# Substitutions in a minibinder against ribonuclease H

The target is ribonuclease H from *Buchnera aphidicola* subsp. *Schizaphis graminum*: MLKLVKMFSDGSCLGNPGSGGYGTILRYKLHEKILTSGFFLTTNNRMELMGVICGLESLKESCIVEITIDSQYVKQGITNWIATWEKKKWKTTKKKLIKNLDLWLRINAVIKNHHITWFWVKAHMGHLENERCDKIARQSAQSPSVKDFFYENNFYQNKNL

The starting design is a 93-residue minibinder: QTLPERYADRVVEALGFSADGKDAPQADGLKSLLLEIFAEAAKFAGSFEAALASVDSSSDSDSASDDDIFRSPESLEKRKFMTLFRAFIRIIQ

The two are predicted to dock like this:
Amino acid sequence: MLKLVKMFSDGSCLGNPGSGGYGTILRYKLHEKILTSGFFLTTNNRMELMGVICGLESLKESCIVEITIDSQYVKQGITNWIATWEKKKWKTTKKKLIKNLDLWLRINAVIKNHHITWFWVKAHMGHLENERCDKIARQSAQSPSVKDFFYENNFYQNKNL
Amino acid sequence: QTLPERYADRVVEALGFSADGKDAPQADGLKSLLLEIFAEAAKFAGSFEAALASVDSSSDSDSASDDDIFRSPESLEKRKFMTLFRAFIRIIQ
Repeated sequence: MLKLVKMFSDGSCLGNPGSGGYGTILRYKLHEKILTSGFFLTTNNRMELMGVICGLESLKESCIVEITIDSQYVKQGITNWIATWEKKKWKTTKKKLIKNLDLWLRINAVIKNHHITWFWVKAHMGHLENERCDKIARQSAQSPSVKDFFYENNFYQNKNL
Repeated sequence: QTLPERYADRVVEALGFSADGKDAPQADGLKSLLLEIFAEAAKFAGSFEAALASVDSSSDSDSASDDDIFRSPESLEKRKFMTLFRAFIRIIQ
């Protein structure tokens, strides 16, 4: 029997781009794990992706994972874009890499290890755990300590965004 | 040309960049980034060949108990490079 894990995640960015952070809470039975990191220069969309990726990567084995997240960007990628990108083997369109390709490759790889149910929620609708994640993400964004290496590399920034 | 360099060139080409110099600045930038990823993966796997062998593994699980289902922060650092490495190699398989 696969273990049932509940995951809550949110990202925050003080500018966009700017300093950002994610906050992720994992629960298994009575155990709780909090994951967070703050980045000197990143985007809100990257923090929303990173929170989910890091949460899933933290699991030692295949699990049933219920993910509650307030992100239209993650929703669109998971429900629509990844299938098309994978069919095309992630090839560029007009010599432009897929925006945030590194994180989409990572999330696509880690979601295959688990049985995931997504709960797409709206902010400020009484989702206490996501409110905790938002606070954690904002605190990390205010005290960044990690470089978002792939974002800060010119290859990803696409100076003509 | 080293084995990691041959694989990086294959990934760059598979992603749609020309090998004949027309896309040289973008292709060189991507190759440099891939080689950094490949070096980190090789470091954690023990060799580039060991990292390649891990791509075909269906299991990336550690044993877990009910009290210890979560990886350490050090293990998470290693895994971000391995996940990304495997994802890029799978593009050319």

A long binder loop follows target residues E57 to E61 and reaches L26 and Y28. Binder helix 4 lies against target L105 and R106, helix 2 meets target F149 and F150, and the end of helix 1 and its adjoining loop face the lysine-rich target loop around W90 and K95.

All structures and binding effects described here are computed predictions, not laboratory measurements. Substitutions are always in the binder, and each candidate is built on the baseline, the best design so far.

## 1. Positions 71, 79 and 91

Substituting R to T at position 71, R to K at position 79 and I to W at position 91 gives worse predicted binding than the starting baseline. The short threonine loses arginine's hydrogen bonds to the backbone of target E57 and L59, although binder K79 takes these over. Tryptophan adds bulk beside target W90 and L105. Either change could be the cost.

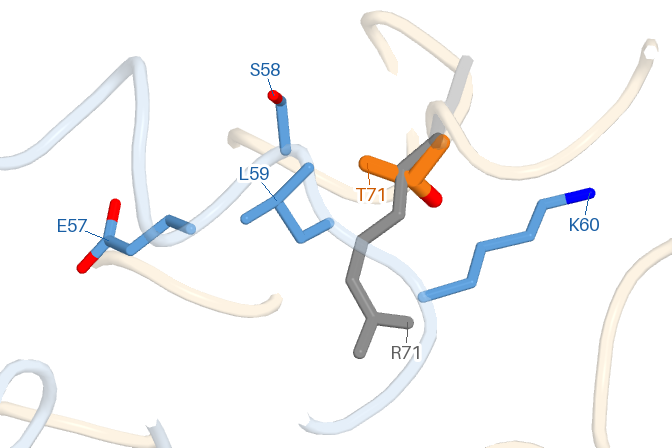
R to T at position 71, with the old side chain gray, the new one orange and target E57 to K60 blue. Each close-up shows one of several predicted models, with close polar atoms joined by dashes; some don't hold up in repeat predictions, and the text doesn't count them.

## 2. Positions 68 and 79

D to S at position 68 with R to K at position 79 appears favorable to predicted binding, and the candidate becomes the baseline. Serine gives up a salt bridge to target K60 but keeps the backbone hydrogen bond. Lysine settles against the acidic target E57, which arginine only grazed. Their separate contributions are unresolved.

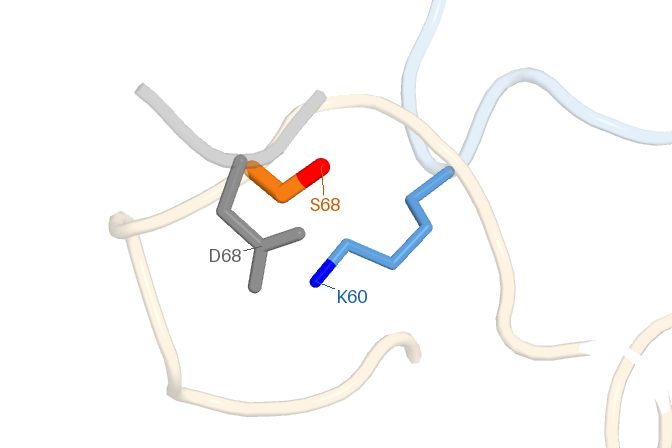
D to S at position 68, beside target K60.

## 3. Positions 15, 16 and 80

L to M at position 15, G to Y at position 16 and K to E at position 80 are together expected to weaken binding. Methionine keeps leucine's packing partners, and glutamate turns a like-charge pairing with target R106 into a salt bridge. However, tyrosine takes over target K95 and L97 from binder F17, a displacement that may outweigh the improved charge match.

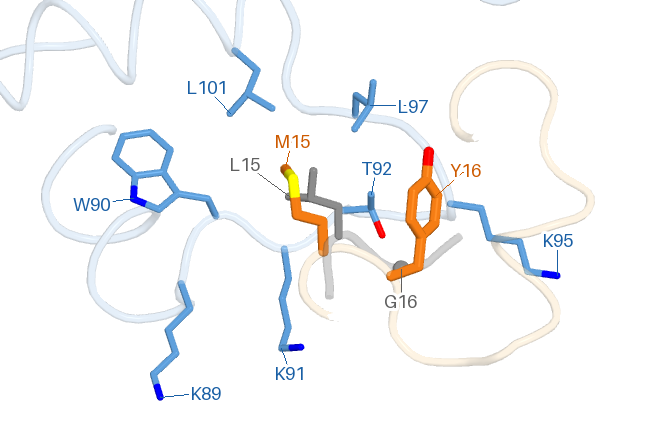
L to M at position 15 and G to Y at position 16, near target W90, K95 and L97.

## 4. Positions 17, 70 and 84

The candidate with F to D at position 17, F to Q at position 70 and L to Y at position 84 performs far worse than the baseline in prediction. The original hydrophobic side chains meet separate patches, around target L97, L26 and R106 respectively. The new complex cannot be modelled reliably, so its contacts offer no explanation.

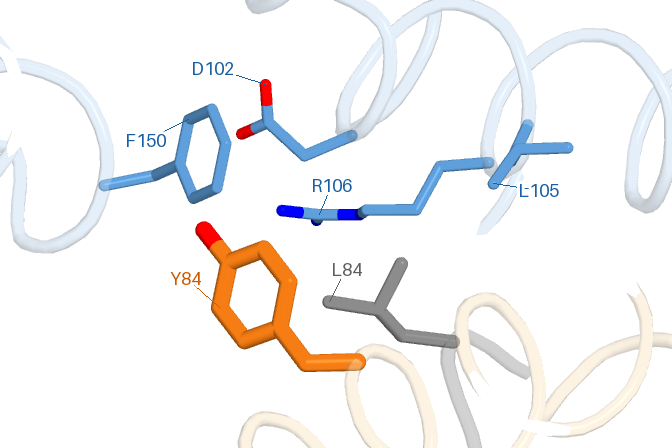
L to Y at position 84, with target D102, L105, R106 and F150.

## 5. Positions 62, 65 and 68

Combining D to W at position 62, S to W at position 65 and S to D at position 68 seems highly unfavorable to modelled binding. Both tryptophans add contacts around target E61, while aspartate fails to regain its salt bridge with target K60. Large aromatic rings may suit this polar loop poorly despite touching more surface.

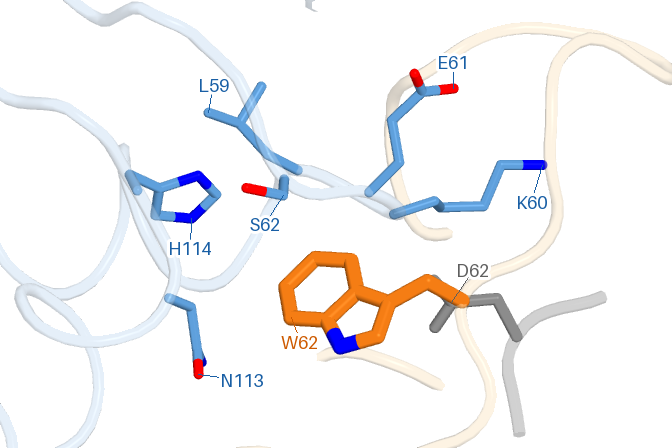
D to W at position 62, near target K60, E61, N113 and H114.

## 6. Positions 71 and 83

R to W at position 71 with T to H at position 83 is expected to leave binding about unchanged, so neither is kept. Tryptophan loses the hydrogen bond to target E57 but preserves backbone pairing with S58 and packing against K60, which may suffice. Histidine contacts target E57 where threonine met R106.

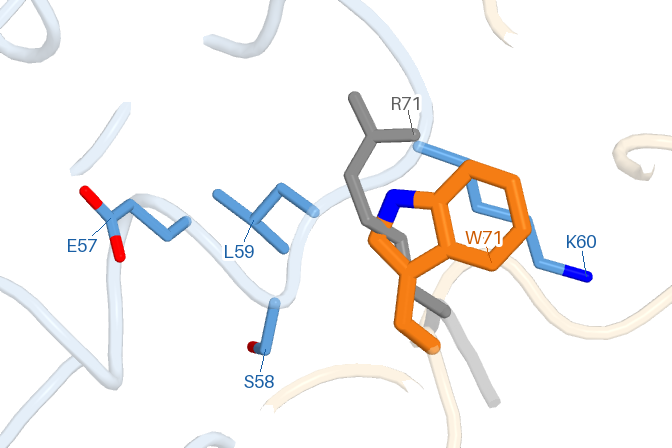
R to W at position 71, along target E57 to K60.

## 7. Positions 69 and 81

With I to L at position 69 and F to Y at position 81, predicted performance is on par with the baseline, which stands. Leucine occupies isoleucine's place against target K3, Y28 and L59 and also reaches E61. Neither aromatic residue at position 81 engages the target consistently here.

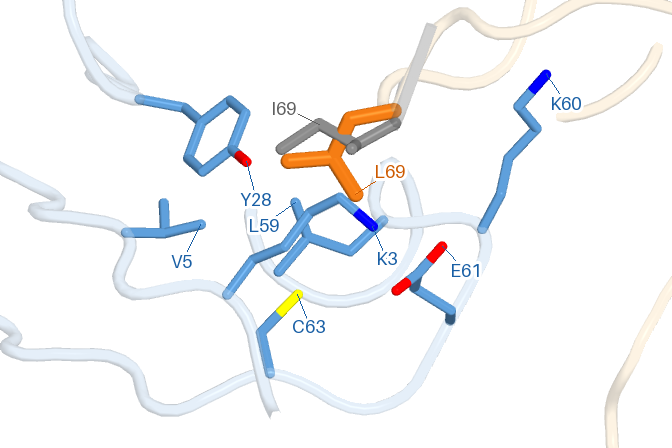
I to L at position 69, among target K3, Y28, L59 and E61.

## 8. Positions 16, 71 and 84

Together, G to W at position 16, R to I at position 71 and L to N at position 84 appear strongly unfavorable to predicted binding. Like tyrosine earlier, tryptophan takes target L97 from binder F17. Isoleucine cannot hydrogen-bond to target E57, and asparagine loses leucine's packing against target D102. Any of these could contribute.

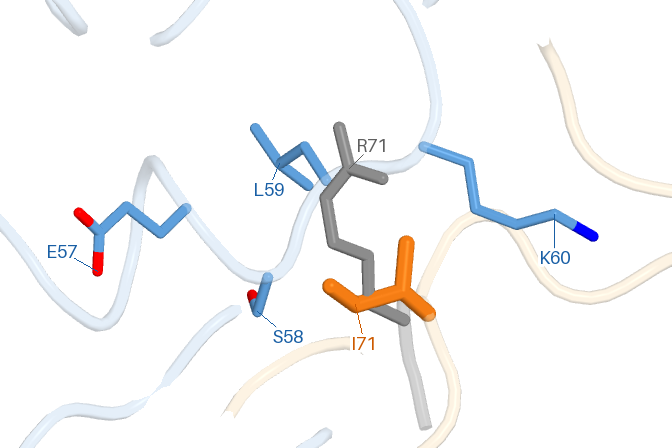
R to I at position 71, along target E57 to K60.

## 9. Positions 23, 70 and 76

D to W at position 23, F to Q at position 70 and L to R at position 76 are expected to weaken binding greatly. The binder shifts on the target. Tryptophan forfeits the salt bridge to target K95, glutamine leaves the patch at target L26 and L59, and arginine brings its positive charge near target K33.

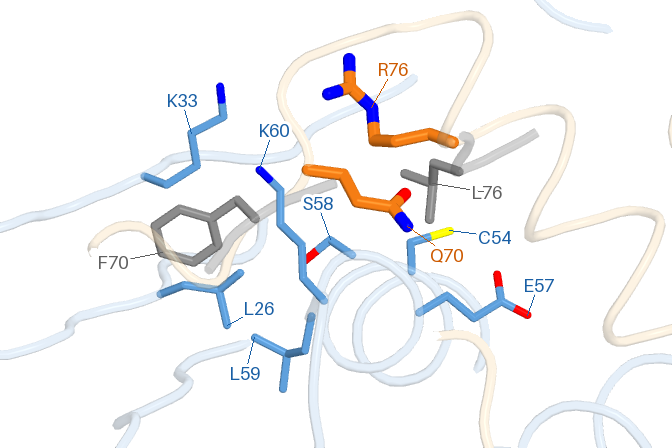
F to Q at position 70 and L to R at position 76, with target L26, K33 and S58.

## 10. Positions 69, 75 and 87

The candidate carrying I to L at position 69, S to Q at position 75 and A to S at position 87 is predicted to outperform the baseline and replaces it. Leucine again reaches target E61, glutamine brushes K60, and serine stays against L105. Binder D66 gains a salt bridge with target K60. Since leucine brought no evident gain in candidate 7, the other substitutions or the combination may be responsible.

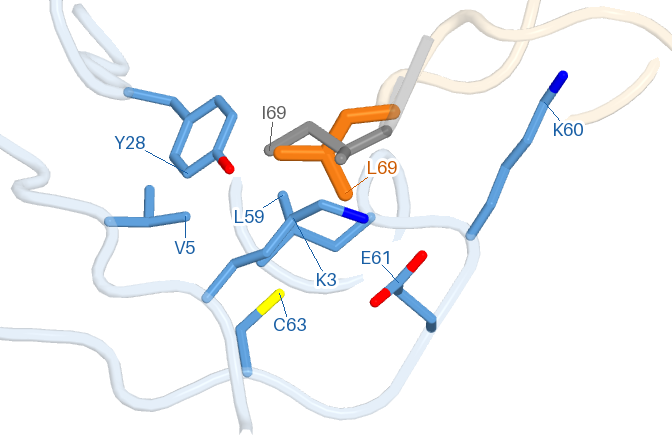
I to L at position 69, with target K3, Y28, L59 and E61.

## 11. Positions 14, 36 and 76

A to N at position 14, E to M at position 36 and L to Q at position 76 seem inconsequential for computed binding and are not retained. Position 14 remains peripheral, and methionine rests on target F149 as glutamate did. Glutamine trades packing against target E57 for a hydrogen bond to the C54 backbone, possibly an even exchange.

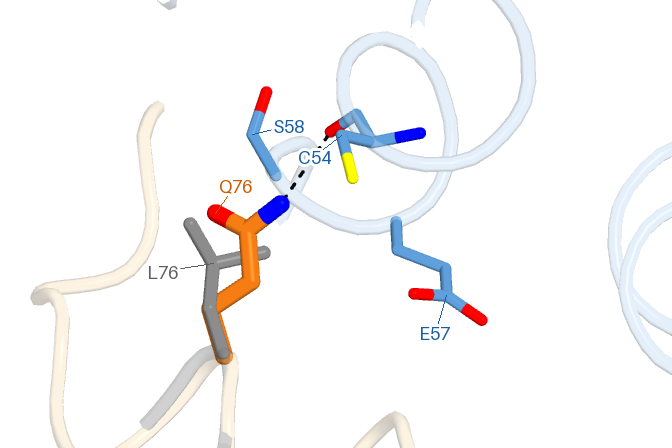
L to Q at position 76, beside target C54, E57 and S58.

## 12. Positions 36 and 70

E to Y at position 36 with F to Q at position 70 is expected to leave binding much the same, and the baseline holds. Tyrosine spans target F149 and F150. Glutamine loses target L26 and L59 but keeps K33 and hydrogen-bonds to S58. This glutamine alone therefore probably does not explain candidates 4 and 9, although tyrosine may compensate here.

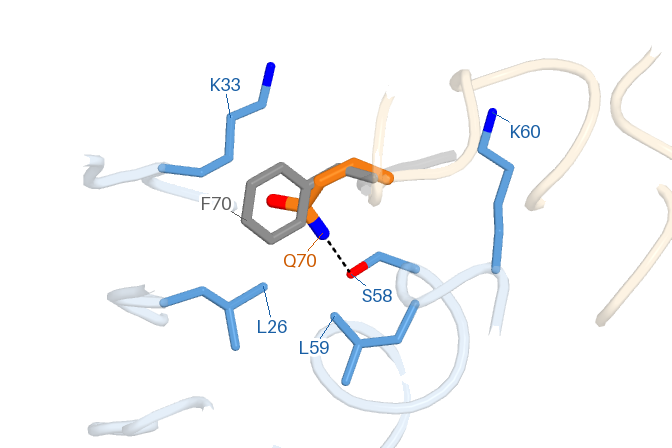
F to Q at position 70, near target L26, K33, S58 and L59.

## 13. Positions 33, 71 and 80

With L to N at position 33, R to L at position 71 and K to Y at position 80, modelled performance falls slightly below the baseline. Asparagine exchanges contact with target F149 for hydrogen bonds to F150 and N153, and tyrosine stays on R106. Leucine lacks arginine's hydrogen bonds to the backbone of target E57 and L59, a plausible small cost.

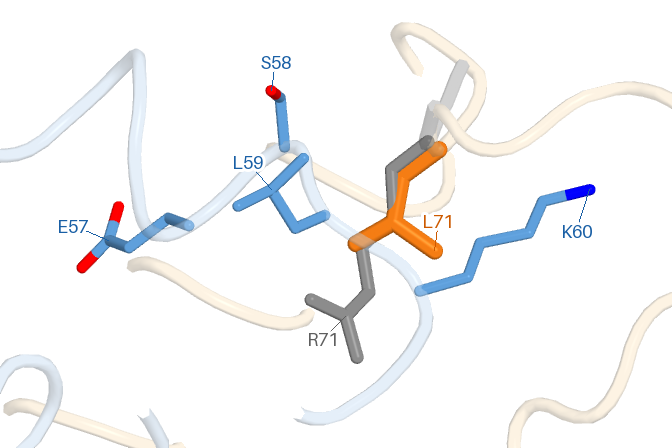
R to L at position 71, along target E57 to K60.

## 14. Positions 17, 76 and 80

F to L at position 17, L to R at position 76 and K to Q at position 80 appear neutral for predicted binding and are not carried forward. Leucine preserves hydrophobic contact with target L97, and glutamine remains against R106. Arginine lies on target S58 without the approach to K33 seen in candidate 9, suggesting that its effect depends on context.

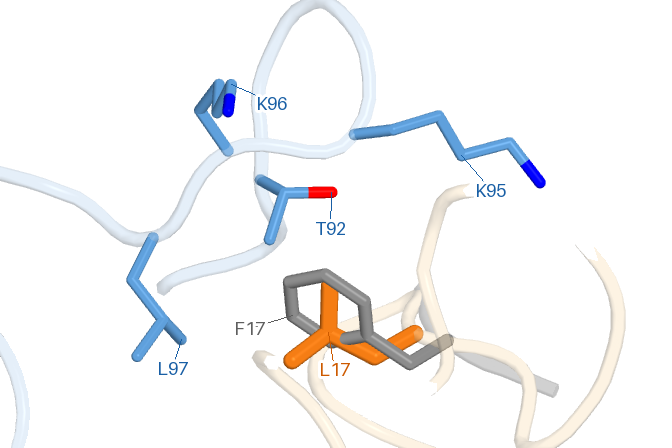
F to L at position 17, beside target T92 and K95 to L97.

## 15. Positions 23 and 88

D to Y at position 23 with F to R at position 88 is expected to weaken binding sharply. Tyrosine moves onto target L97, which binder L30 no longer contacts. Arginine hydrogen-bonds to the backbone of target D102 but puts a charge against hydrophobic L105. Both disturbed packing and a partly buried charge are plausible causes.

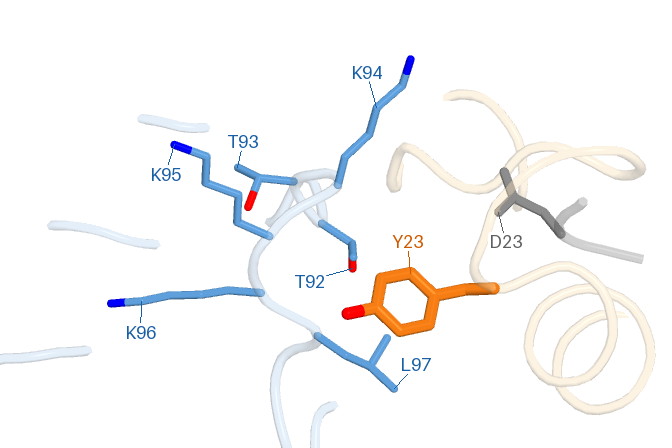
D to Y at position 23, with the old binder overlaid on the new pose beside target T92 to L97.

## 16. Positions 14, 36 and 69

The candidate with A to S at position 14, E to D at position 36 and L to I at position 69 roughly matches the baseline in prediction and is set aside. Serine remains marginal, the shorter aspartate loses target F149, and isoleucine loses target L59 and E61. These particular contacts seem dispensable.

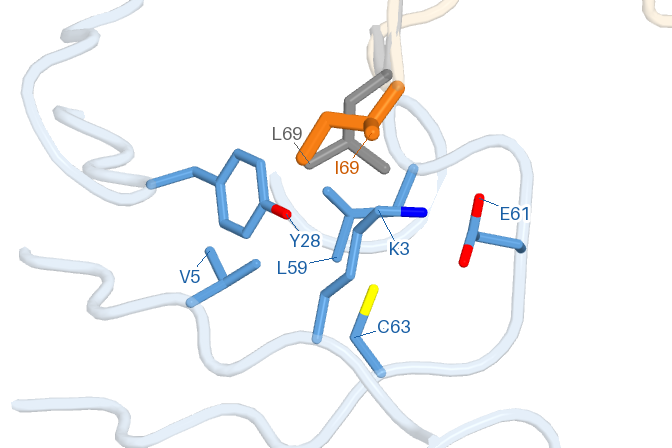
L to I at position 69, among target K3, Y28, L59 and E61.

## 17. Positions 33, 58 and 64

L to S at position 33, S to D at position 58 and A to D at position 64 seem slightly favorable to modelled binding and enter the baseline. Serine stays against target F150 and hydrogen-bonds to N153 and N154, while binder I37 picks up target F149. The aspartates make little or no contact, though their charge may complement this lysine-rich target.

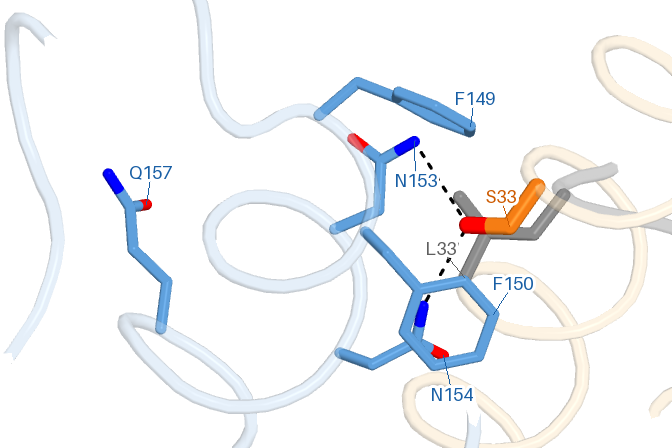
L to S at position 33, with target F149, F150, N153 and N154.

## 18. Positions 26, 32 and 33

Q to V at position 26, S to T at position 32 and S to L at position 33 are expected to leave binding essentially unchanged, and the baseline stays. Valine loses target L161, and threonine makes no lasting contact. Leucine replaces serine's hydrogen bonds with broader packing on target F149, F150, N153 and F155, so either chemistry appears workable.

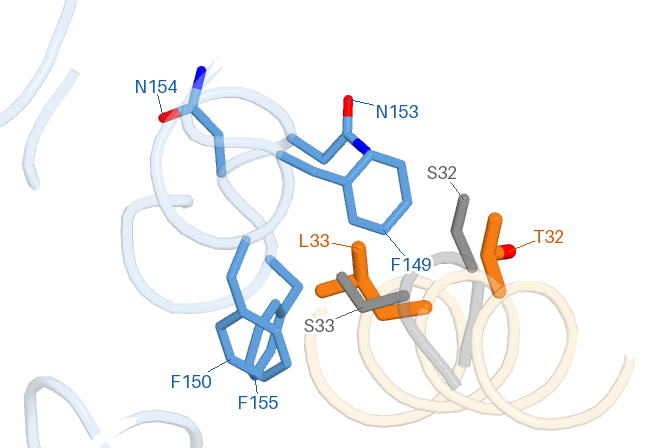
S to L at position 33 and S to T at position 32, near target F149, F150 and N153 to F155.

## Final design

Candidate 17 is the best overall, with predicted binding far better than that of the start: QTLPERYADRVVEALGFSADGKDAPQADGLKSSLLEIFAEAAKFAGSFEAALASVDSDSDSDSDSDDSLFRSPEQLEKKKFMTLFRSFIRIIQ

It combines the substitutions of candidates 2, 10 and 17.

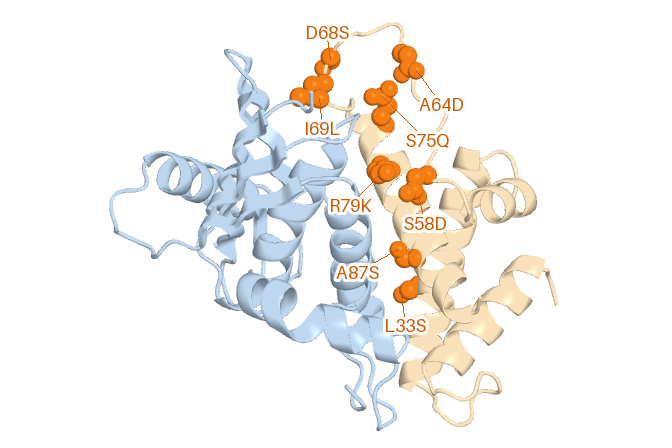
The final complex, with the target pale blue, the binder pale orange and side chains that differ from the start as orange spheres.

## What the target wants from a binder

The predictions favor a binder loop that pairs its backbone with target S58 and K60, with leucine or isoleucine at position 69 against target Y28. Binder F70 covers target L26 and L59, though glutamine can be tolerated. Position 71 suits arginine, which bonds to the target backbone, and accepts tryptophan; candidates with smaller residues there fare worse.

Elsewhere, the favored designs keep hydrophobic binder L84, F88 and I91 around target L105 and R106, L15 against target W90, a hydrophobic residue at position 17 against target L97, and lysine at position 79 beside target E57. Positions 33, 36 and 76 accept varied chemistry.

The predictions argue against aromatic bulk at loop positions 16, 23, 62 and 65, polar replacements at 84 and arginine at 88. Each of these warnings is an inference from substitutions made in combination.